The target was the RNA polymerase sigma-70 region 2 domain-containing protein from Flavivirga rizhaonensis; in sigma factors generally, region 2 helps recognize promoter DNA. The binder was a minibinder of 89 residues.

Target sequence: MNNKIFSNKELMERVKRSDHKAYKLLYERLWESLYIKAFSMLGDKDLAKDVIQDIWISLWEGRSEIKNDNIEGYLMNAVRFKVYNEFRNLKYQNYLLS

Starting design: MSEESKKILKRVKEKVSKLNLLSKEAIKKALEKLVEDVDDKEVLLQVAINFLEVSIAKVDKKYKDEKTQARIYSDLREVAKEVVKEKLQ

Co-folded model of the target and the binder:
């Protein structure tokens, strides 16, 4: 599969059909920008890593139900929601107190 | 969500709706005002967390430049830590 030919939208269409190679390629393209966003919001590397892991697991598990044509925007929005959950985590109270 | 938690969130949303997020001093004054009468540690942390959540959501909607967003996120976190520590001295 030639990585540079397929758009992220096309990769996500293949992911919906359980294509593991498309999933890995989409991950490789997008994980760092998502991590940087999560870290910029949280200020904690371990919590940001947890957010990214959960996002990619949730994407694979729910892949057939995703209707958004803009996978980059969908995933960035997912970062915001997961970060909000992390703010309610007792670990984040420790960050605020540190 | 409890009635107290809903009231806190409403106060935070109202304060943030008028907030100049480009000014770290305005951010600090807004949070200080929100917590000025708060003496319960759990309520203080709830206000600070709600303030971060609502402010970050506003940043994401209002500013599209990643550098600007990152600067505001950093100011929000620093202010939240500073104000919480000052209240708990």
């Amino acid at each position: 599969m030639n990585n540079k030919i397929f758009s992220n939208k096309e990769l996500m269409e293949r992911v919906k059909r359980s294509d593991h190679k498309a999933y890995k390629l989409l991950y490789e393209r997008l994980w760092e920008s998502l991590y940087i966003k999560a870290f910029s919001m949280l200020g904690d590397k371990d919590l940001a890593k947890d957010v990214i892991q959960d996002i990619w697991i949730s994407l694979w598990e729910g892949r057939s139900e995703i209707k958004n044509d803009n996978i980059e925007g969908y995933l960035m929005n997912a970062v915001r929601f997961k970060v909000y959950n992390e703010f309610r985590n007792l670990k984040y109270q420790n960050y605020l107190l540190s | 969500m409890s009635e107290e938690s809903k009231k806190i969130l409403k106060r935070v949303k109202e304060k943030v709706s008028k907030l100049n997020l480009l000014s770290k001093e305005a951010i600090k004054k807004a949070l200080e005002k929100l917590v000025e009468d708060v003496d319960d540690k759990e309520v203080l942390l709830q206000v600070a967390i709600n303030f971060l959540e609502v402010s970050i959501a506003k940043v994401d909607k209002k500013y599209k430049d990643e550098k600007t967003q990152a600067r505001i996120y950093s100011d929000l976190r620093e202010v939240a830590k500073e104000v919480v520590k000052e209240k708990l001295q």

Nothing here was measured: the structures were modelled, and the outcomes are in silico predictions of binding taken from a model's interface score.

The starting design sat on the target with its third and fourth helices. Helix 3 ran along a largely greasy, aromatic surface. There, binder Leu45 lay against target Gln93, Leu96 and Leu97, Ile49 against Phe87 and Leu96, Leu52 against Tyr92, and Ile56 against Phe87. Charged residues flanked this strip: binder Glu53 paired with target Arg88, and Asp60 with Arg80. Helix 4 covered a more polar area. Binder Gln69 and Tyr73 hydrogen-bonded to target Lys37, Arg77 reached the backbone of Ser40 and the side chain of Tyr95, and Lys81 met Tyr95, Leu96 and Ser98.

### Glu53→Ala

This mutation in helix 3 is predicted to be tolerated, with no real change in score, and the incumbent stayed. Glu53 had rested on target Tyr84 and Phe87 and formed a salt bridge with Arg88. Ala53 kept only a slight touch on Phe87. Since so much contact went at so little cost, the salt bridge probably added little to predicted binding.

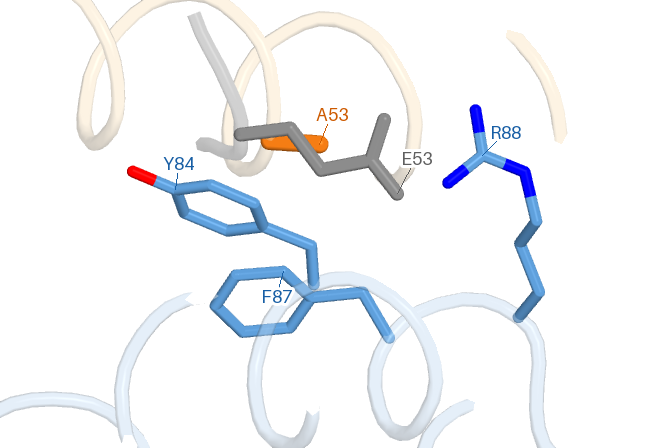
Glu53→Ala, with the old side chain in gray, the new one in orange and target residues Tyr84, Phe87 and Arg88 in blue. Each close-up shows one of several predicted models, with close polar atoms joined by dashes; the description keeps to bonds found in a majority of the models.

### Asn50→Asp

The predicted effect of this helix 3 mutation was positive, and the variant became the incumbent. Neither Asn50 nor Asp50 held a steady contact with the target, so the contacts do not explain the gain. The change added a negative charge to a binder whose target carries several positive residues nearby, including Arg88; a longer-range attraction is possible, but unproven.

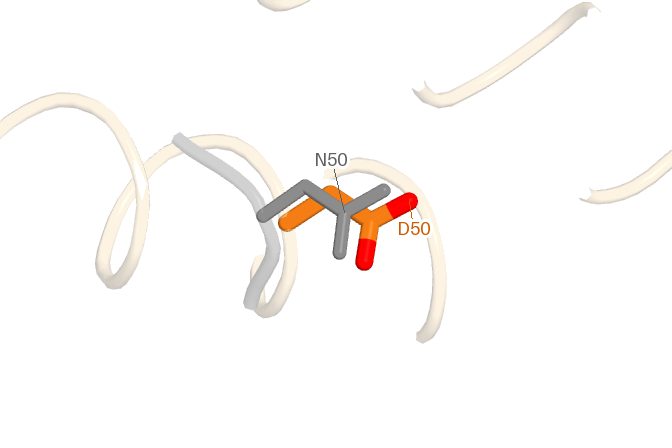
Asn50→Asp, where no target residue is close enough to be drawn.

### Glu53→Gln

Back at position 53, the neutral relative of Glu was predicted to bind about as well as the incumbent, which was retained. Gln53 still lay on target Phe87 and hydrogen-bonded to Arg88, and its side chain also reached the backbone of Tyr84. It gave up the charge but kept a similar size and polarity, which may be why the score hardly moved.

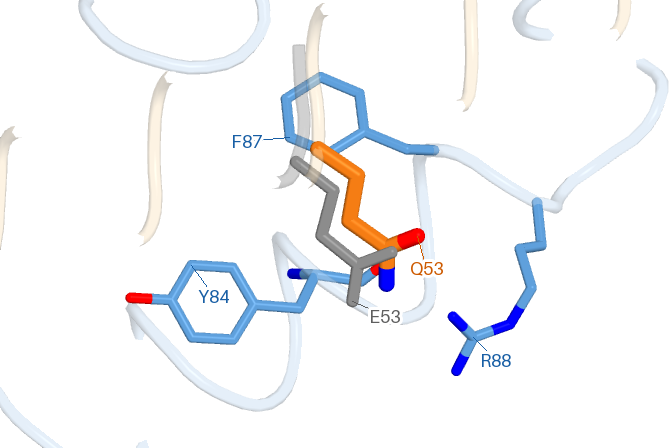
Glu53→Gln beside target residues Tyr84, Phe87 and Arg88.

### Lys81→Asp

This helix 4 mutation is predicted to destabilize the complex severely, and it was not carried forward. Lys81 had lain along target Tyr95 and Leu96 and hydrogen-bonded to Ser98. The shorter Asp81 only grazed the first two and lost the Ser98 bond. Binder Arg77 also lost its contacts with Tyr95, and Ile49 its contact with Leu96. Asp is probably too short to cover the same surface, and it reverses the charge.

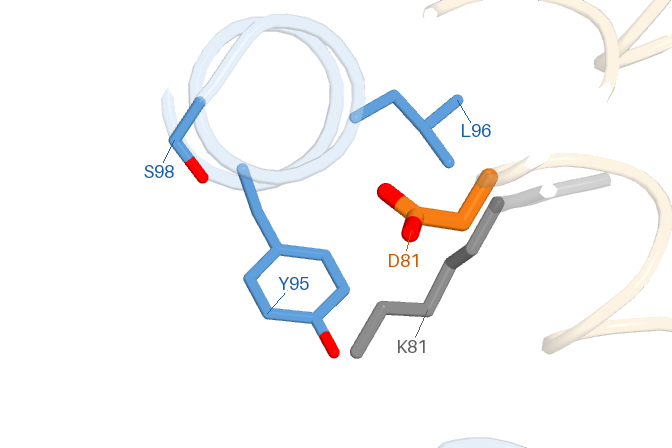
Lys81→Asp beside target residues Tyr95, Leu96 and Ser98.

### Tyr73→Leu with Val84→Tyr

This pair of helix 4 mutations made a far poorer predicted binder, so the incumbent stood. Tyr73 had hydrogen-bonded to target Lys37 and covered Lys37, Ser40 and Met41; Leu73 merely brushed Ser40. Val84 had been at the edge, near Leu96 and Leu97, while Tyr84 of the binder lay on Phe87. The whole pose had shifted, so the loss cannot be assigned to either mutation. Leu's inability to replace the hydroxyl's hydrogen bond may have contributed.

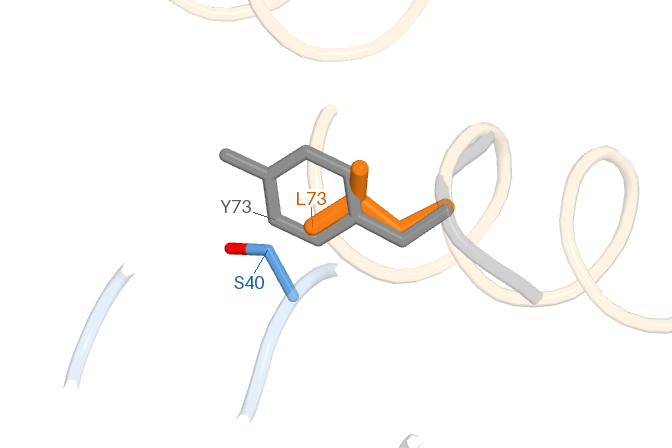
Tyr73→Leu from the double variant, with the old binder laid onto the new pose and target residue Ser40 drawn.

### Ile49→Phe

Far inferior by the score, this helix 3 variant was dropped. Ile49 had nestled against target Phe87 and Leu96. Phe49 held on to Leu96 and met Gln93, but lost Phe87. Around it, binder Lys41, Leu45 and Glu53 lost contacts with Leu97, Leu96 and Phe87 respectively, although Arg77 gained a hydrogen bond to the backbone of Met41. The likely reason is size: the bulkier ring seems to have disturbed its neighbors' fit.

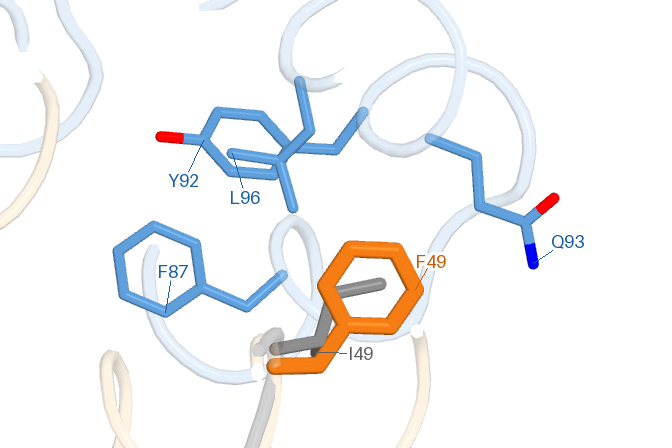
Ile49→Phe beside target residues Phe87, Tyr92, Gln93 and Leu96.

### Asp60→Asn

A single change of charge near the end of helix 3 is predicted to be highly damaging, and the incumbent was kept. Asp60 had made a salt bridge with target Arg80 and a hydrogen bond to Tyr84. Asn60 had no steady contact, and the binder settled in a different pose. Losing the negative charge that paired with Arg80 is a plausible cause, though the shifted pose makes it hard to isolate.

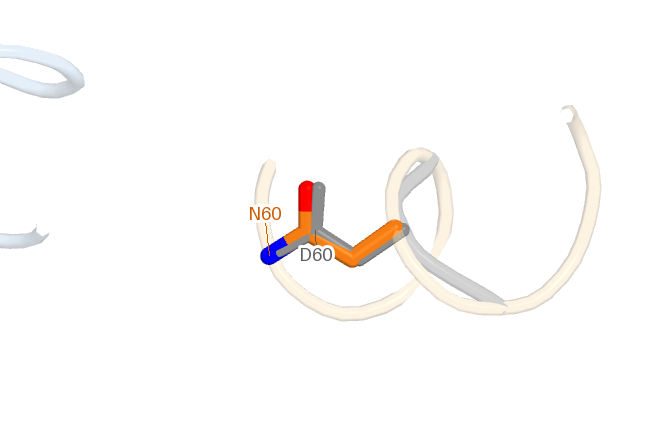
Asp60→Asn, with the old binder laid onto the new pose and no target residue close enough to be drawn.

### Arg77→Leu

With Leu in the middle of helix 4, predicted binding was far worse, and the mutation was discarded. Arg77 had hydrogen-bonded to the backbone of target Ser40 and to Tyr95, while lying over Leu42, Gly43 and Tyr95. The model did not place the variant reliably, so its new contacts cannot be read. Leu can offer no hydrogen bonds from its side chain, which probably mattered here.

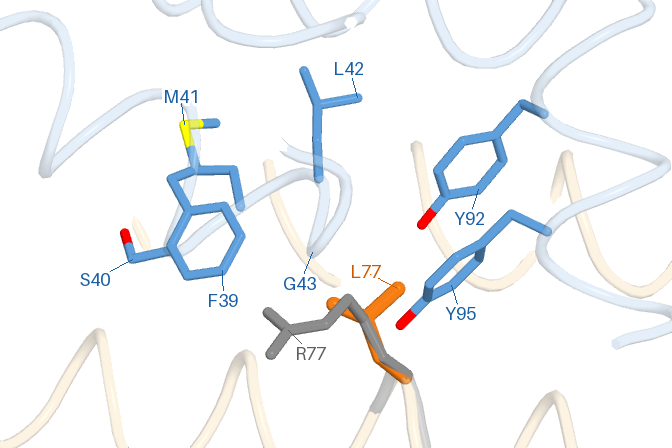
Arg77→Leu, with the variant laid onto the earlier design's pose, near target residues Ser40, Leu42, Gly43 and Tyr95.

### Ile49→Phe with Leu52→Ile

These two helix 3 mutations together are predicted to be strongly destabilizing, leaving the incumbent in place. Phe49 now touched target Phe87, Arg88, Gln93 and Leu96, more than Ile49 had, and Ile52 moved from the edge of Tyr92 and Leu96 onto Phe87. Ile56 gained Met41, but binder Leu45, Glu53 and Asp60 lost contacts with Leu96, Phe87 and Arg80. More contact at position 49 thus did not mean a better score. Phe49 alone had already scored far worse, so the share due to Ile52 is unknown.

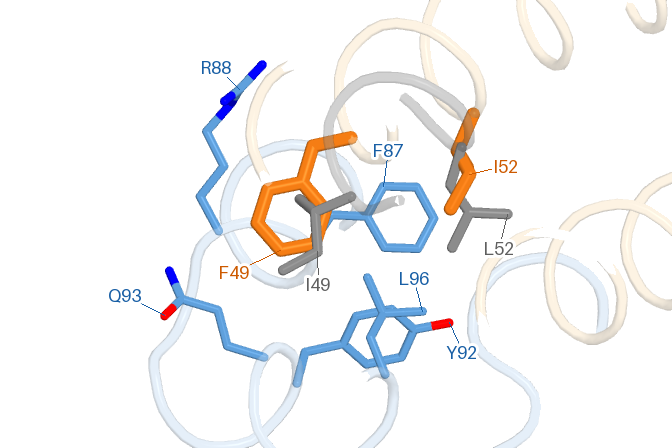
Ile49→Phe and Leu52→Ile beside target residues Phe87, Arg88, Tyr92, Gln93 and Leu96.

### Asp60→Phe with Arg77→Asn

Combining a helix 3 and a helix 4 mutation gave a far poorer predicted binder, and neither was kept. Phe60 still lay on target Arg80 but could not form the salt bridge or the bond to Tyr84. Asn77 hydrogen-bonded to the backbone of Met41 and to Tyr92, in place of Arg77's bonds to Ser40 and Tyr95. Binder Tyr73 also lost Lys37, while Leu52 gained Tyr92. The two effects cannot be separated, but the loss of charge at both positions may have hurt.

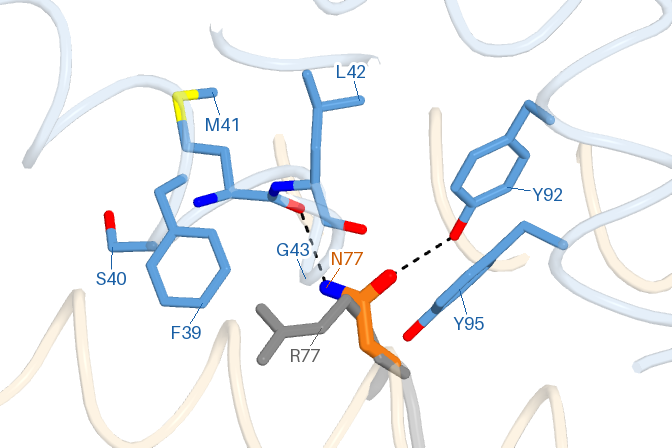
Arg77→Asn from the double variant, near target residues Ser40, Met41, Tyr92 and Tyr95.

### Ile56→Met

This helix 3 mutation is predicted to be advantageous, and the variant became the new incumbent. Ile56 had rested on target Phe87 alone; Met56 covered both Phe87 and Met41. Nearby, Ile49 gained Gln93 and Leu52 gained Phe87, while Glu53 lost Phe87 and Arg77 exchanged its Tyr95 contacts for a hydrogen bond to the backbone of Met41. A longer, flexible greasy side chain probably suited this hydrophobic patch.

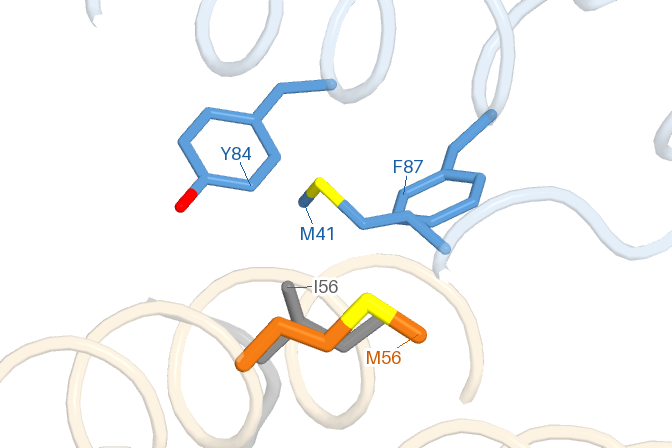
Ile56→Met beside target residues Met41, Tyr84 and Phe87.

### Ile49→Gln with Ala57→Lys

The predicted effect of this helix 3 pair was positive, and both mutations were carried forward. Ile49 had lain against target Phe87, Arg88, Gln93 and Leu96. The side chain of Gln49 hydrogen-bonded to Gln93 and to the backbone of Phe87 and Asn89. Lys57 covered Tyr84, which Ala57 had scarcely reached, though it put a positive charge near Arg88. Salt bridges from binder Asp50 to Arg88 and Asp60 to Lys37 disappeared, while Arg77 regained its bond to Tyr95. The new polar contacts may have helped, but no variant separated the two mutations.

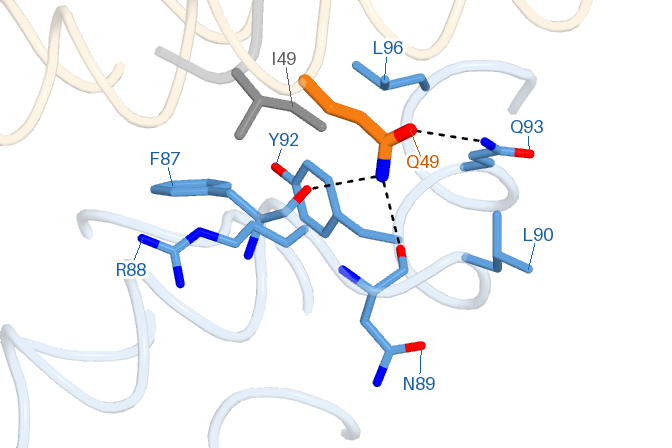
Ile49→Gln from the double variant, beside target residues Phe87, Asn89, Gln93 and Leu96.

### Glu53→Asp with Arg77→Thr

This double variant was inferior by the score, and the incumbent remained. Asp53 preserved the salt bridge with target Arg88 and the contact with Phe87, but lost Tyr84. Thr77 touched only Tyr95, without Arg77's hydrogen bonds or its cover over Leu42 and Gly43. Thr's short side chain probably could not span that area, although this pair alone could not show which mutation cost more.

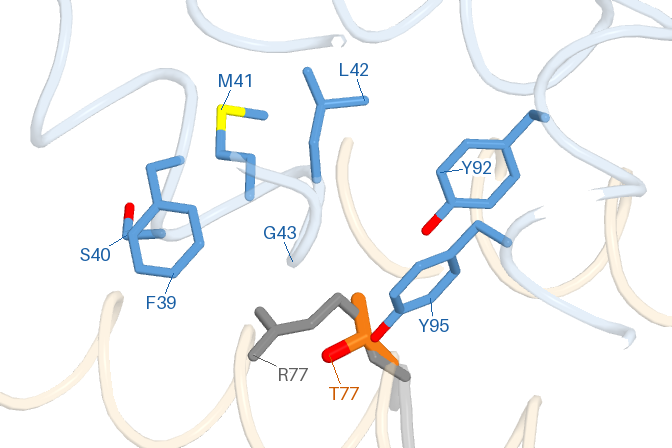
Arg77→Thr from the double variant, near target residues Ser40, Leu42, Gly43 and Tyr95.

### Glu53→Asp

Tested alone on the same incumbent, this mutation left predicted binding essentially level and was not adopted. Asp53 kept the salt bridge with target Arg88 but no longer lay against Tyr84 or Phe87. The result suggests that Arg77→Thr caused most of the preceding variant's loss.

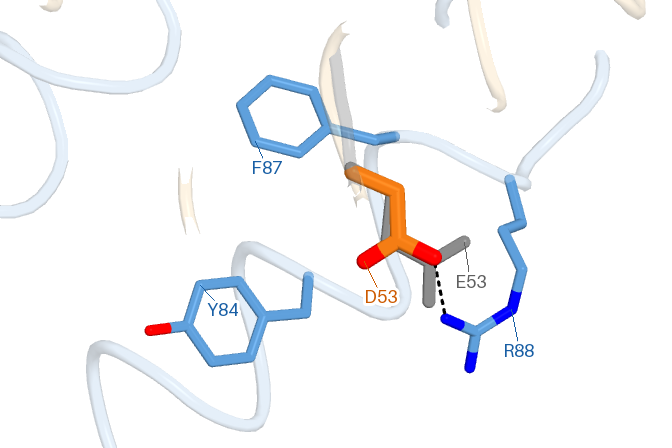
Glu53→Asp beside target residues Tyr84, Phe87 and Arg88.

### Leu52→Phe

Swapping Leu for a larger aromatic in helix 3 is predicted to be severely damaging, so the incumbent stayed. Both Leu52 and Phe52 lay on target Phe87 and Tyr92, so the direct contacts do not explain the drop. Around them, however, Gln49 lost its bond to the backbone of Asn89, and Glu53 lost Tyr84 and Arg88 as packing partners; a new Asp50–Arg88 salt bridge did not compensate. Excess bulk is the likeliest cause.

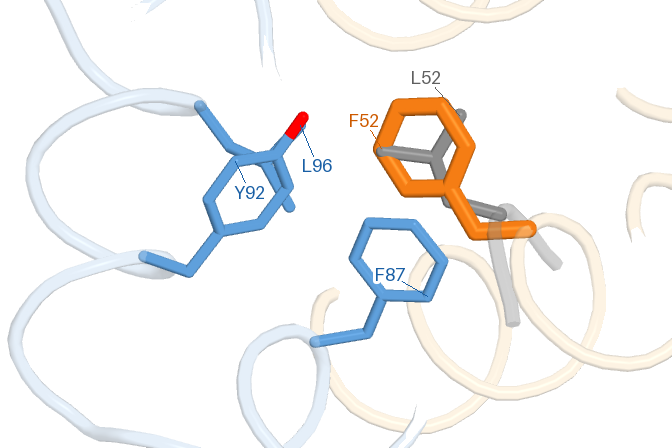
Leu52→Phe beside target residues Phe87, Tyr92 and Leu96.

### Lys81→Asp, on the newer incumbent

Repeated in the changed background, this mutation was again predicted to weaken binding greatly, and it was rejected. Asp81 just reached target Leu96, losing Tyr95 and the hydrogen bond to Ser98. Binder Gln49 and Glu53 lost contacts as well, despite a new salt bridge between Asp50 and Arg88. The shorter, oppositely charged side chain again appears unsuited to this site.

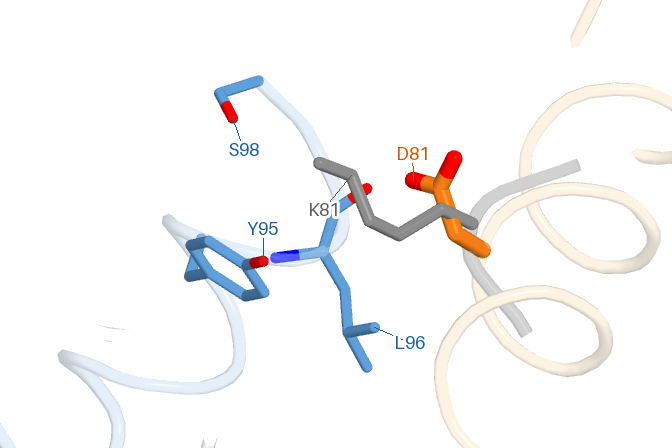
Lys81→Asp on the newer incumbent, beside target residues Tyr95, Leu96 and Ser98.

### Tyr73→Arg

The variant was a poorer predicted binder, and the incumbent held. Arg73 still covered target Lys37 and Met41 and hydrogen-bonded to Ser40, but it lost Tyr73's bond to Lys37. Binder Gln69 lost its own bond to Lys37 too. Placing a positive charge beside the positively charged Lys37 probably caused repulsion.

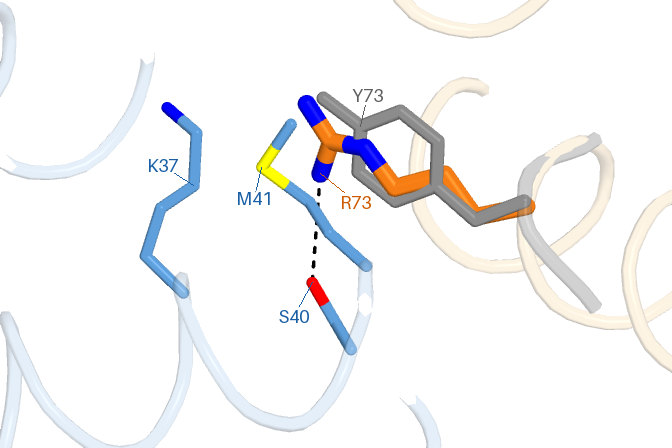
Tyr73→Arg beside target residues Lys37, Ser40 and Met41.

### Glu53→Lys

Even a reversal of charge here is predicted to be tolerated, with the score about unchanged; the incumbent was retained. Lys53 still lay along target Tyr84, Phe87 and Arg88, but the salt bridge had become a meeting of like charges. Binder Lys57 no longer sat close to Arg88, which may have eased some of the repulsion.

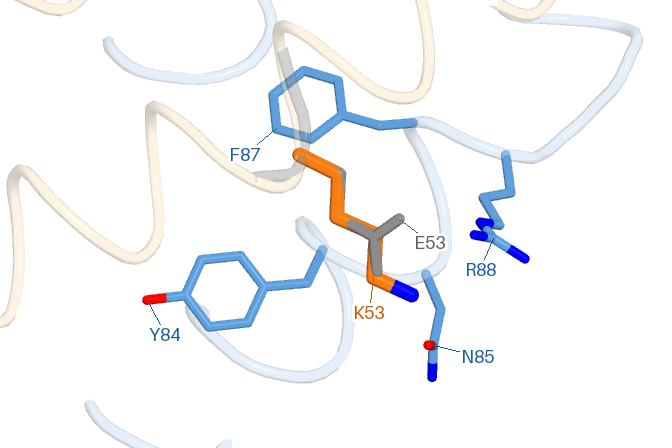
Glu53→Lys beside target residues Tyr84, Phe87 and Arg88.

The best design overall was therefore the incumbent carrying Asn50→Asp, Ile56→Met, Ile49→Gln and Ala57→Lys, predicted to be a far better binder than the starting design.

Final design: MSEESKKILKRVKEKVSKLNLLSKEAIKKALEKLVEDVDDKEVLLQVAQDFLEVSMKKVDKKYKDEKTQARIYSDLREVAKEVVKEKLQ

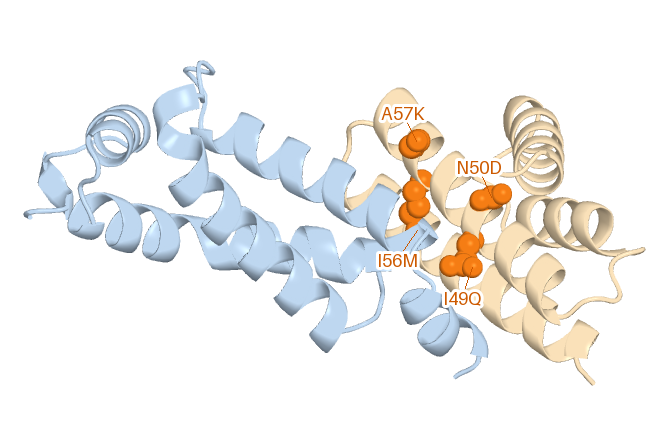
The whole final complex, with the target in pale blue, the binder in pale orange and the side chains that differ from the start as orange spheres.

### What this target wants from a binder

The predictions favor a helix 3 that fits closely over target Phe87, Tyr92, Gln93 and Leu96 without excess bulk. At position 52, Leu is the safe choice: Phe was damaging, and Ile failed alongside Phe49. Position 49 should avoid Phe; Gln is promising, though it was tested only with Lys57. Position 56 favors the long, greasy Met, which reaches Met41 as well as Phe87.

Charge and polarity matter around that strip. Position 60 appears to need Asp, facing Arg80 and Tyr84; Asn failed alone, and Phe failed in a pair. In helix 4, position 77 favors Arg, whose long side chain hydrogen-bonds to Ser40's backbone and Tyr95. Leu failed there, Thr probably did, and Asn came only in a failing pair. Position 81 favors Lys over Asp, near Tyr95, Leu96 and Ser98. Position 73 favors Tyr over Arg beside Lys37, with Leu doubtful because it was tested only in a pair.

Position 53 is the freest: Ala, Gln, Asp and Lys all scored about level with Glu, so its visible salt bridge is a poor guide to predicted gain. Asp50 is worth keeping, although its benefit remains unexplained. Binder Lys41, Leu45 and Gln69 also touch the target, but they were never varied, so their importance is still open.